The target is the bacterial ribosomal silencing factor RsfS.

Target sequence: MKSKQIDINDSNSIAKLVVKSMLDKKATDIKIIYVEKLTTLTDIFIVCTSDSDPQSKAITNHIKDNISDYGIKPIHIEGFQFLKWVLMDYINVTINIFNKEYREFYNVERLWGDAKIETVKESIQK

Starting minibinder sequence: SIRDVSRLMRIILEAAENKVPPGGEVNREALRETIEELEGMLPILRESRMYQAVEVVSEMLEEWRRLAQ

Structure prediction before any mutation:
Amino acid sequence: MKSKQIDINDSNSIAKLVVKSMLDKKATDIKIIYVEKLTTLTDIFIVCTSDSDPQSKAITNHIKDNISDYGIKPIHIEGFQFLKWVLMDYINVTINIFNKEYREFYNVERLWGDAKIETVKESIQK
Amino acid sequence: SIRDVSRLMRIILEAAENKVPPGGEVNREALRETIEELEGMLPILRESRMYQAVEVVSEMLEEWRRLAQ
């Protein structure tokens, strides 16, 4: 039994685990997009860049493993055989892991237009 | 909503992998199916007031229609 309970609806706590997992595996250009709701919960879209297929696999597996420690599983993972673009769906948190070429080409953060975007700074991790 | 964008991104990702791979041959017949799917997403995105997503999908549809000719 975990010392802290995280609900799949606790999008902020899940997002913190995701970002930590991405940083652990040296993902770059990590952005958190806050999609506002009228409820107490915020939908969160997270995107990062990977330098290689093995790194994309490592990031994906690390995220999955860390969140699994709290008994939470993704409802869908798309693109894991492809690795140039992996999507992980945690209902209220959606994670996208791109190689650099696909990140620049699809530029998915623009889909959210005027949402608040936080850029994760790698040198500020304390 | 994030559910609509997740559905949209799954459609686009599958096409990027299997129908319009970088450096590979375009699967035109399969791409036409994706085009129909994306066209069906437009009214859903408009109803959700996701106007930037509508613009992005519309731009992508213009390019993919050319490739599917």
């Amino acid at each position: 039994m975990k010392s802290k309970q995280i609900d799949i609806n606790d999008s902020n706590s899940i997002a913190k685990l995701v970002v930590k997992s991405m940083l652990d595996k040296k993902a770059t250009d990590i952005k958190i997009i806050y999609v506002e709701k009228l409820t107490t919960l915020t939908d969160i879209f997270i995107v990062c860049t990977s330098d290689s297929d093995p790194q994309s696999k490592a990031i994906t597996n690390h995220i999955k493993d860390n969140i699994s420690d709290y008994g939470i599983k993704p409802i869908h993972i798309e693109g894991f055989q492809f690795l140039k673009w992996v999507l992980m769906d945690y209902i209220n948190v959606t994670i996208n892991i791109f190689n650099k070429e696909y990140r620049e080409f699809y530029n998915v953060e623009r889909l959210w237009g005027d949402a608040k975007i936080e850029t994760v700074k790698e040198s500020i991790q304390k | 909503s994030i559910r609509d964008v997740s559905r949209l991104m799954r459609i686009i990702l599958e096409a990027a992998e299997n129908k319009v791979p970088p450096g590979g041959e375009v699967n035109r017949e399969a791409l036409r199916e994706t085009i129909e799917e994306l066209e069906g997403m437009l009214p859903i995105l408009r109803e959700s007031r996701m106007y930037q997503a509508v613009e992005v999908v519309s731009e992508m549809l213009e390019e993919w229609r050319r490739l599917a000719q």

All structures and binding effects here are computed, and only experiments could confirm them.

The first mutant, S1N/I2L/I12P, ranks far lower than the starting design. The model cannot place it reliably, so its contacts are unknown. In the starting binder, Ile2 rests against target Asp43 and Thr94, and Ile12, in helix 1, against target Trp85 and Tyr106. Proline disrupts helical hydrogen bonding, making I12P the likeliest culprit.

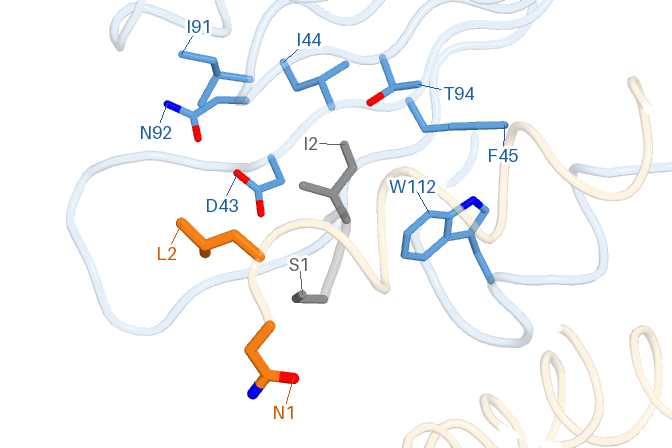
I2L and S1N laid onto the earlier pose near target Asp43, Thr94 and Trp112, with old side chains gray, new ones orange and target residues blue. Each close-up shows one of several predicted models, with close polar atoms joined by dashes; the discussion ignores those that don't recur across predictions.

V5I/E14A/V56A underperforms the starting design in silico. In helix 1, Ile5 adds target Phe45 to its contact with Trp112, while position 14 stays unengaged. In helix 3, Val56 covers target Arg110 and Leu111, but alanine only grazes Leu111. Either lost hydrophobic contact there or added bulk at position 5 could be responsible.

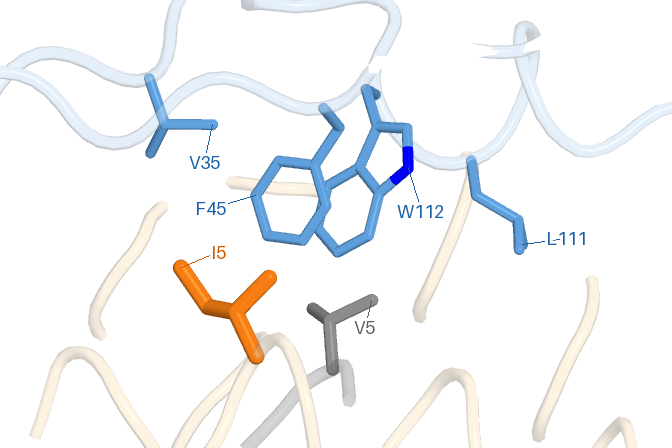
V5I beside target Val35, Phe45, Leu111 and Trp112.

S1R/V5G/V20D is predicted to stabilize the complex and becomes the current lead. In a binder loop, Asp20 gains a hydrogen bond to target Tyr102, where valine had no steady partner. Gly5 gives up target Trp112, and Arg1 makes no lasting contact. Elsewhere, binder Ser6 bonds to target Asp89 and binder Trp64 meets target Tyr106. A carboxylate suits a tyrosine hydroxyl, though the gain may also reflect helix 1 settling differently.

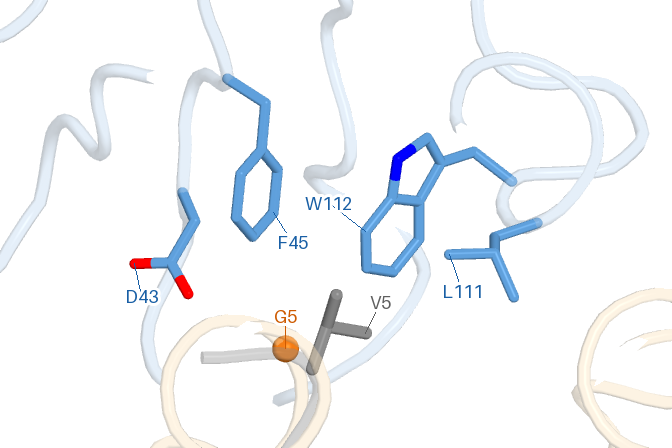
V5G near target Asp43, Phe45, Leu111 and Trp112.

With E14R/R49G/W64F, predicted binding is essentially unchanged, and the current lead stays. Binder Arg14 now reaches target Glu78, but the smaller Phe64 only brushes target Tyr106, against which tryptophan sat. Loop position 49 remains out of contact. Small gains and losses may be cancelling.

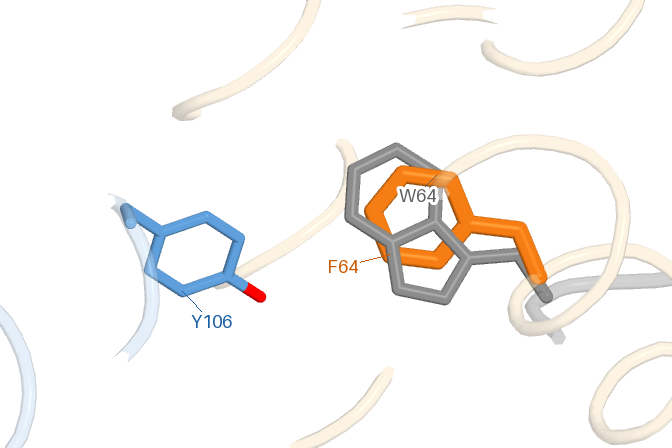
W64F next to target Tyr106.

E14R/Q52N/E63D/W64F outperforms the current lead in silico, and all four mutations carry forward. Binder Arg14 again meets target Glu78, a suitable pairing of charges, and Phe64 again loosens on target Tyr106. Asn52 trades contact with target Gly113 for light touches around it, and position 63 still skims target Phe105. Comparison with the previous mutant points to Q52N, E63D or keeping Arg49, but the contacts offer no clear reason.

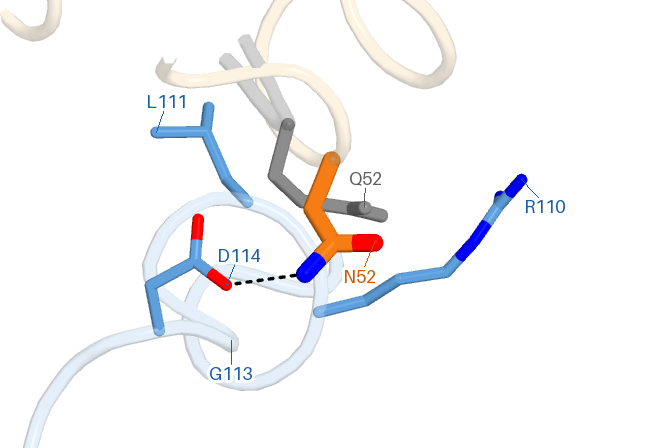
Q52N near target Arg110, Leu111, Gly113 and Asp114.

D4E/A53Q/F64D is expected to be a weaker binder than the current lead. In helix 3, Ala53 lies against target Leu111; glutamine adds a hydrogen bond to that residue's backbone and reaches target Trp112. Asp64 loses touch with target Tyr106, while position 4 still grazes target Leu41. Crowding at position 53 or replacing a ring with a charge at 64 may outweigh the new bond.

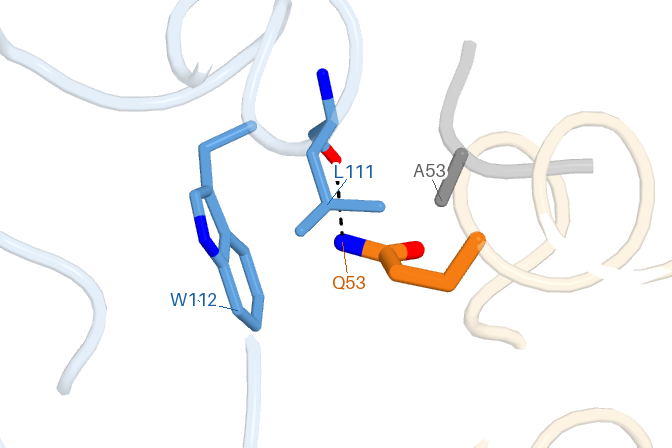
A53Q alongside target Leu111 and Trp112.

R3I/E59F/D63S ranks about level with the current lead and is not kept. Binder Ile3 forms a backbone-to-backbone hydrogen bond with target Thr40, which arginine only skimmed. Phe59 exchanges a salt bridge with target Arg110 for contact with target Phe105, and position 63 remains peripheral. The salt bridge thus seems replaceable, perhaps because aromatic packing compensates.

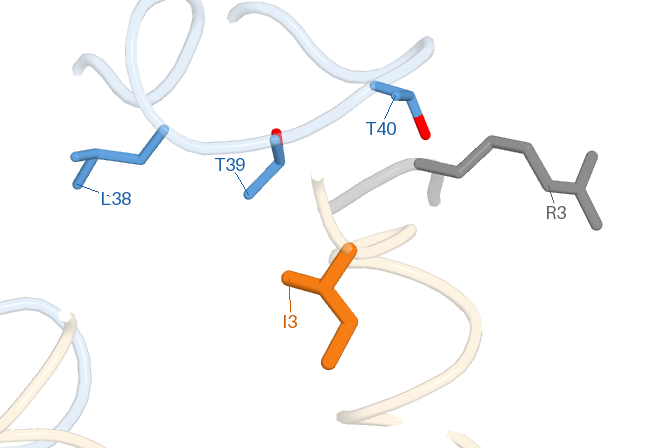
R3I near target Leu38, Thr39 and Thr40.

A16I/N52Q is about as likely to bind, by the model, so the current lead stands. Where binder Ala16 touches target Tyr106, isoleucine also reaches target Phe82, Trp85 and Tyr102, and the longer Gln52 bonds to the backbone of target Arg110. Binder Ile12, however, loses target Tyr106. This aromatic patch appears to accept a larger hydrophobic group without clearly rewarding it.

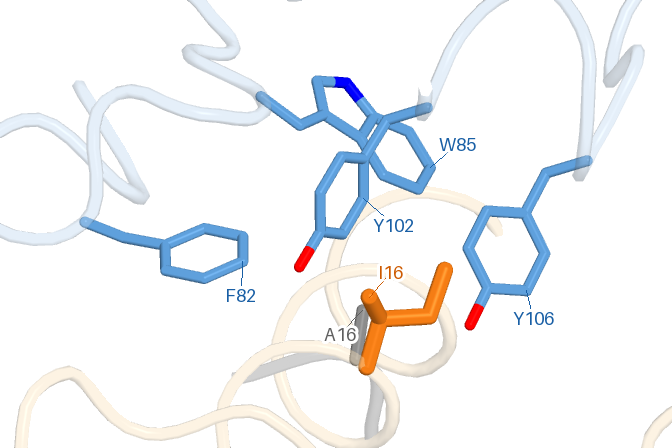
A16I among target Phe82, Trp85, Tyr102 and Tyr106.

E17D/A53L is predicted to destabilize the complex. Shortening binder Glu17 removes a close approach to the similarly charged target Glu78 and preserves contact with target Phe82, which ought to help. However, Leu53 extends beyond target Leu111 to Trp112, and binder Asp20 loses its bond to target Tyr102. Bulk at position 53 may be shifting the binder.

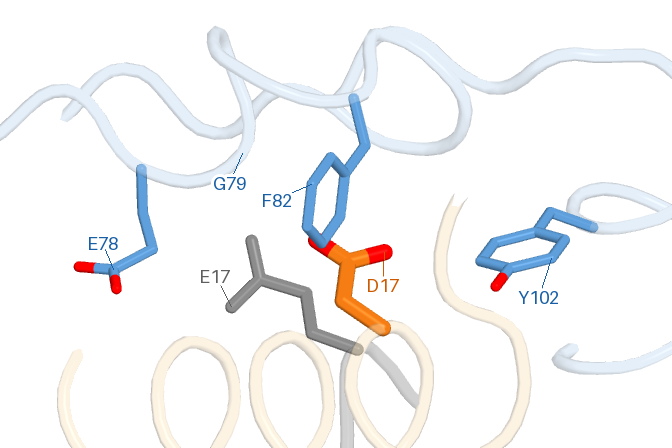
E17D near target Glu78, Phe82 and Tyr102.

R3A/G5Y/L13H underperforms by a wide margin in silico. Ala3 loses faint contacts, while Tyr5 presses on target Val35, Thr39, Phe45 and Trp112, where glycine hardly engaged. His13 keeps leucine's partners, target Glu78 and Trp85, and bonds to the Trp85 backbone. Binder Met9 and Met50 lose target Leu111 and Trp112, respectively. Tyrosine may displace these neighbors, and burying a polar histidine may also be costly.

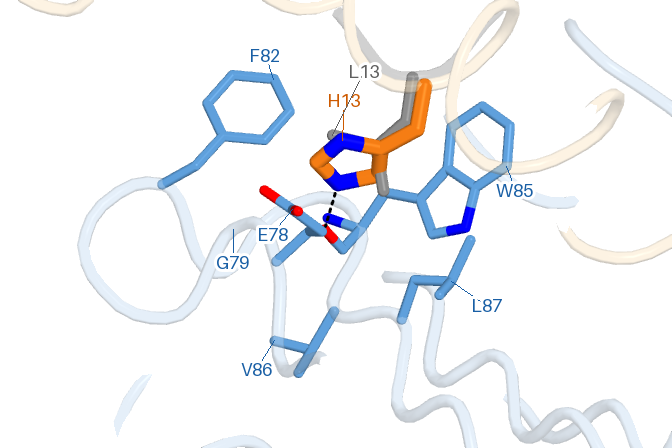
L13H beside target Glu78, Trp85 and Leu87.

By the model, D63S/F64Y is much less likely to bind. Ser63 loses a slight touch on target Phe105, while Tyr64 hydrogen-bonds to target Tyr106, which phenylalanine only brushed. D63S was tolerated in another combination, so suspicion falls on the added hydroxyl, but the contacts do not explain so large a drop.

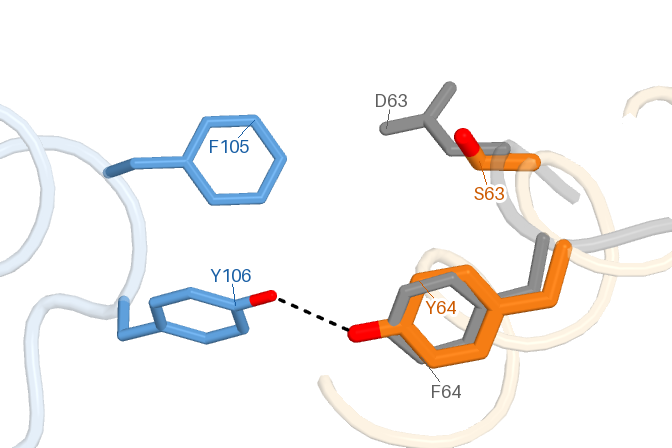
F64Y and D63S near target Phe105 and Tyr106.

I2P/A16T/F64L ranks far below the current lead. Pro2 and Leu64 lose light contacts with target Thr39 and Tyr106, respectively. Thr16 bonds to target Tyr106 and spreads onto target Phe82 and Tyr102. Since isoleucine was tolerated at position 16, size alone is an unlikely cause; threonine's polarity, the proline or the missing ring at 64 could each contribute.

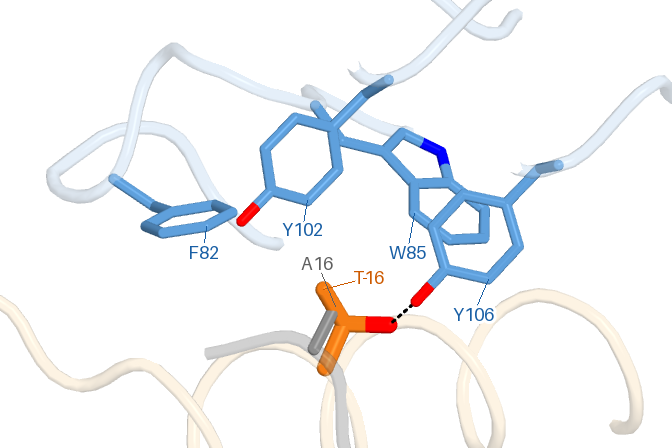
A16T among target Phe82, Trp85, Tyr102 and Tyr106.

G5D/E59M/F64Y is predicted to destabilize the complex greatly. Unlike glycine, Asp5 bonds to target Thr40, but it also sets a charge against target Phe45 and Trp112, where shedding water is probably costly. Met59 stays on target Arg110 without the salt bridge, and Tyr64 merely skims target Tyr106. Both mutants containing F64Y fall sharply, so Asp5 cannot take sole blame.

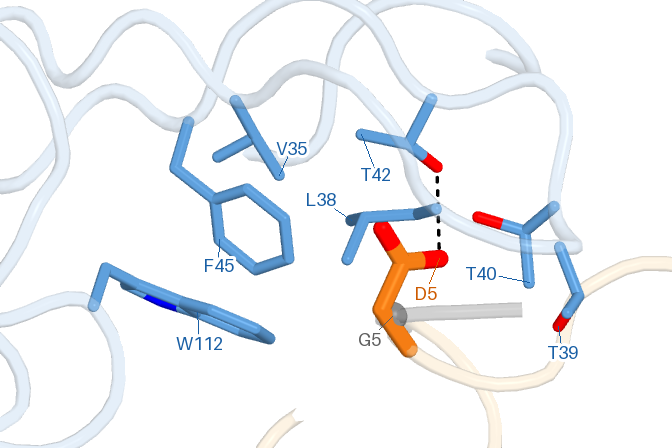
G5D beside target Thr40, Thr42, Phe45 and Trp112.

R1E/A53W is expected to be a far weaker binder. Position 1 has no steady partner before or after. Trp53 keeps alanine's contact with target Leu111, bonds to its backbone and reaches target Trp112. Glutamine, leucine and tryptophan here all add contacts yet accompany declines, suggesting that helix 3 needs a small residue to sit well.

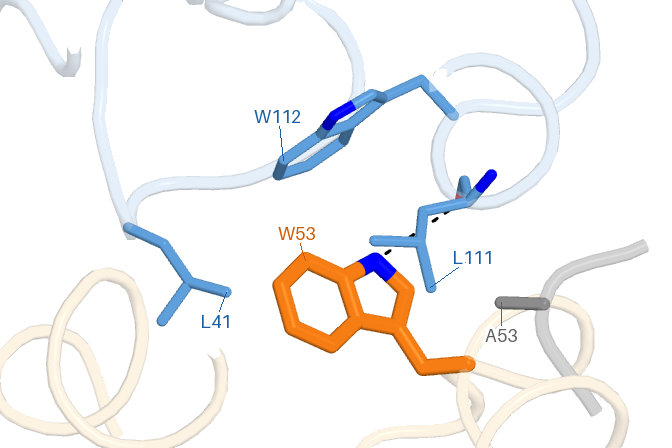
A53W near target Leu41, Leu111 and Trp112.

R10E/A16R/N52Y ranks much lower, and no dependable arrangement of the complex emerges. In the current lead, Arg10 lies along target His76 and Leu87, Ala16 faces target Tyr106, and Asn52 makes only glancing contacts. Reversing the charge at position 10 or forcing arginine into the aromatic patch could be disruptive, though neither can be checked without a reliable structure.

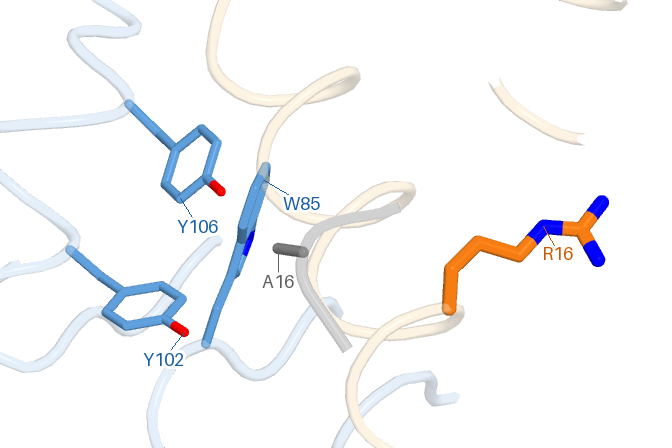
A16R laid onto the earlier pose near target Trp85, Tyr102 and Tyr106.

D20V/D63E, which restores two starting residues, underperforms in silico. Binder Val20 makes a backbone hydrogen bond to target Tyr106 but forfeits aspartate's bond to target Tyr102, and Glu63 loses a faint contact with target Phe105. Together with the earlier gain involving V20D, this supports a role for Asp20, although neither mutant isolates it.

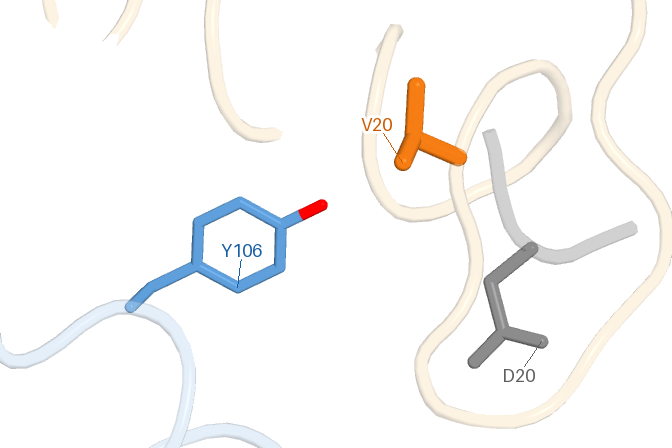
D20V near target Tyr106, with the old binder laid onto the new pose.

R1S/L67E is more likely to bind, by the model, and becomes the current lead. Neither position holds a steady target contact before or after. Elsewhere, binder Leu13 gains target Leu87, while binder Met9 loses target Phe45 and Leu111. These shifts do not clearly explain the improvement, which may be an indirect effect of charge or helix positioning.

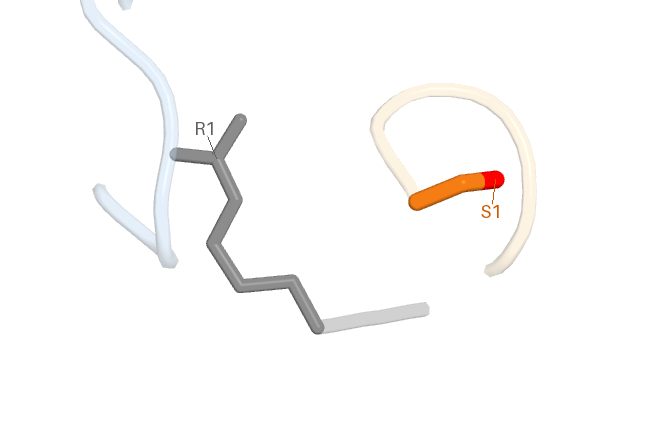
R1S with the old binder laid onto the new pose and no target residue close enough to draw.

This lead is the best design overall. It carries V5G/E14R/V20D/Q52N/E63D/W64F/L67E relative to the start, ranks far higher, and has a confidently predicted interface.

Final sequence: SIRDGSRLMRIILRAAENKDPPGGEVNREALRETIEELEGMLPILRESRMYNAVEVVSEMLEDFRREAQ

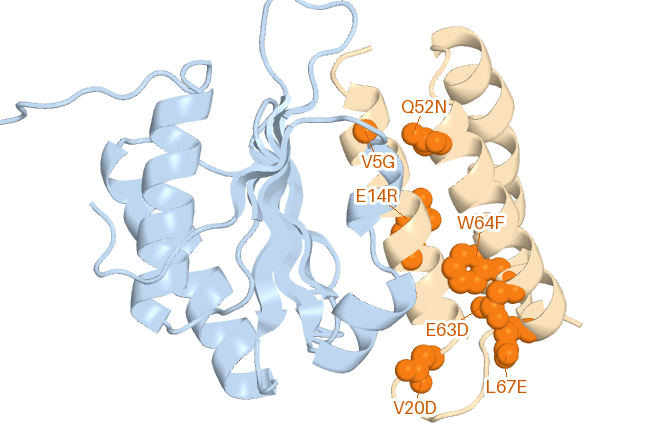
The whole final complex, with the target pale blue, the binder pale orange and side chains that differ from the start as orange spheres.

The predictions favor a binder that lays hydrophobic side chains from two helices across the aromatic and aliphatic surface of RsfS. In helix 1, Met9, Ile12, Leu13 and Ala16 gather around target Trp85, with Ile12 and Ala16 also meeting target Tyr106. In helix 3, Ala53 and Val56 cover target Leu111 and Phe64 meets target Tyr106, while loop residue Met50 rests on target Trp112. The preferred choices appear to be glycine at binder position 5, alanine at 53, a nonpolar residue at 16 and phenylalanine at 64.

Around that core, the model favors polar partners: binder Asp20 for target Tyr102, Ser6 for target Asp89 and Arg14 for target Glu78. Binder Arg10 lies on target His76 and Leu87, and Glu59 pairs with target Arg110, though that bridge seems replaceable.

Because the mutations come in groups, the warnings are inferences. The predictions argue against proline within helix 1, bulk at binder positions 5 and 53, polar or charged groups at 5, 13 and 16, trimming Val56, and tyrosine, leucine or aspartate at 64. On this surface, an extra contact or hydrogen bond often fails to improve predicted binding, and preserving the close hydrophobic fit seems to matter more.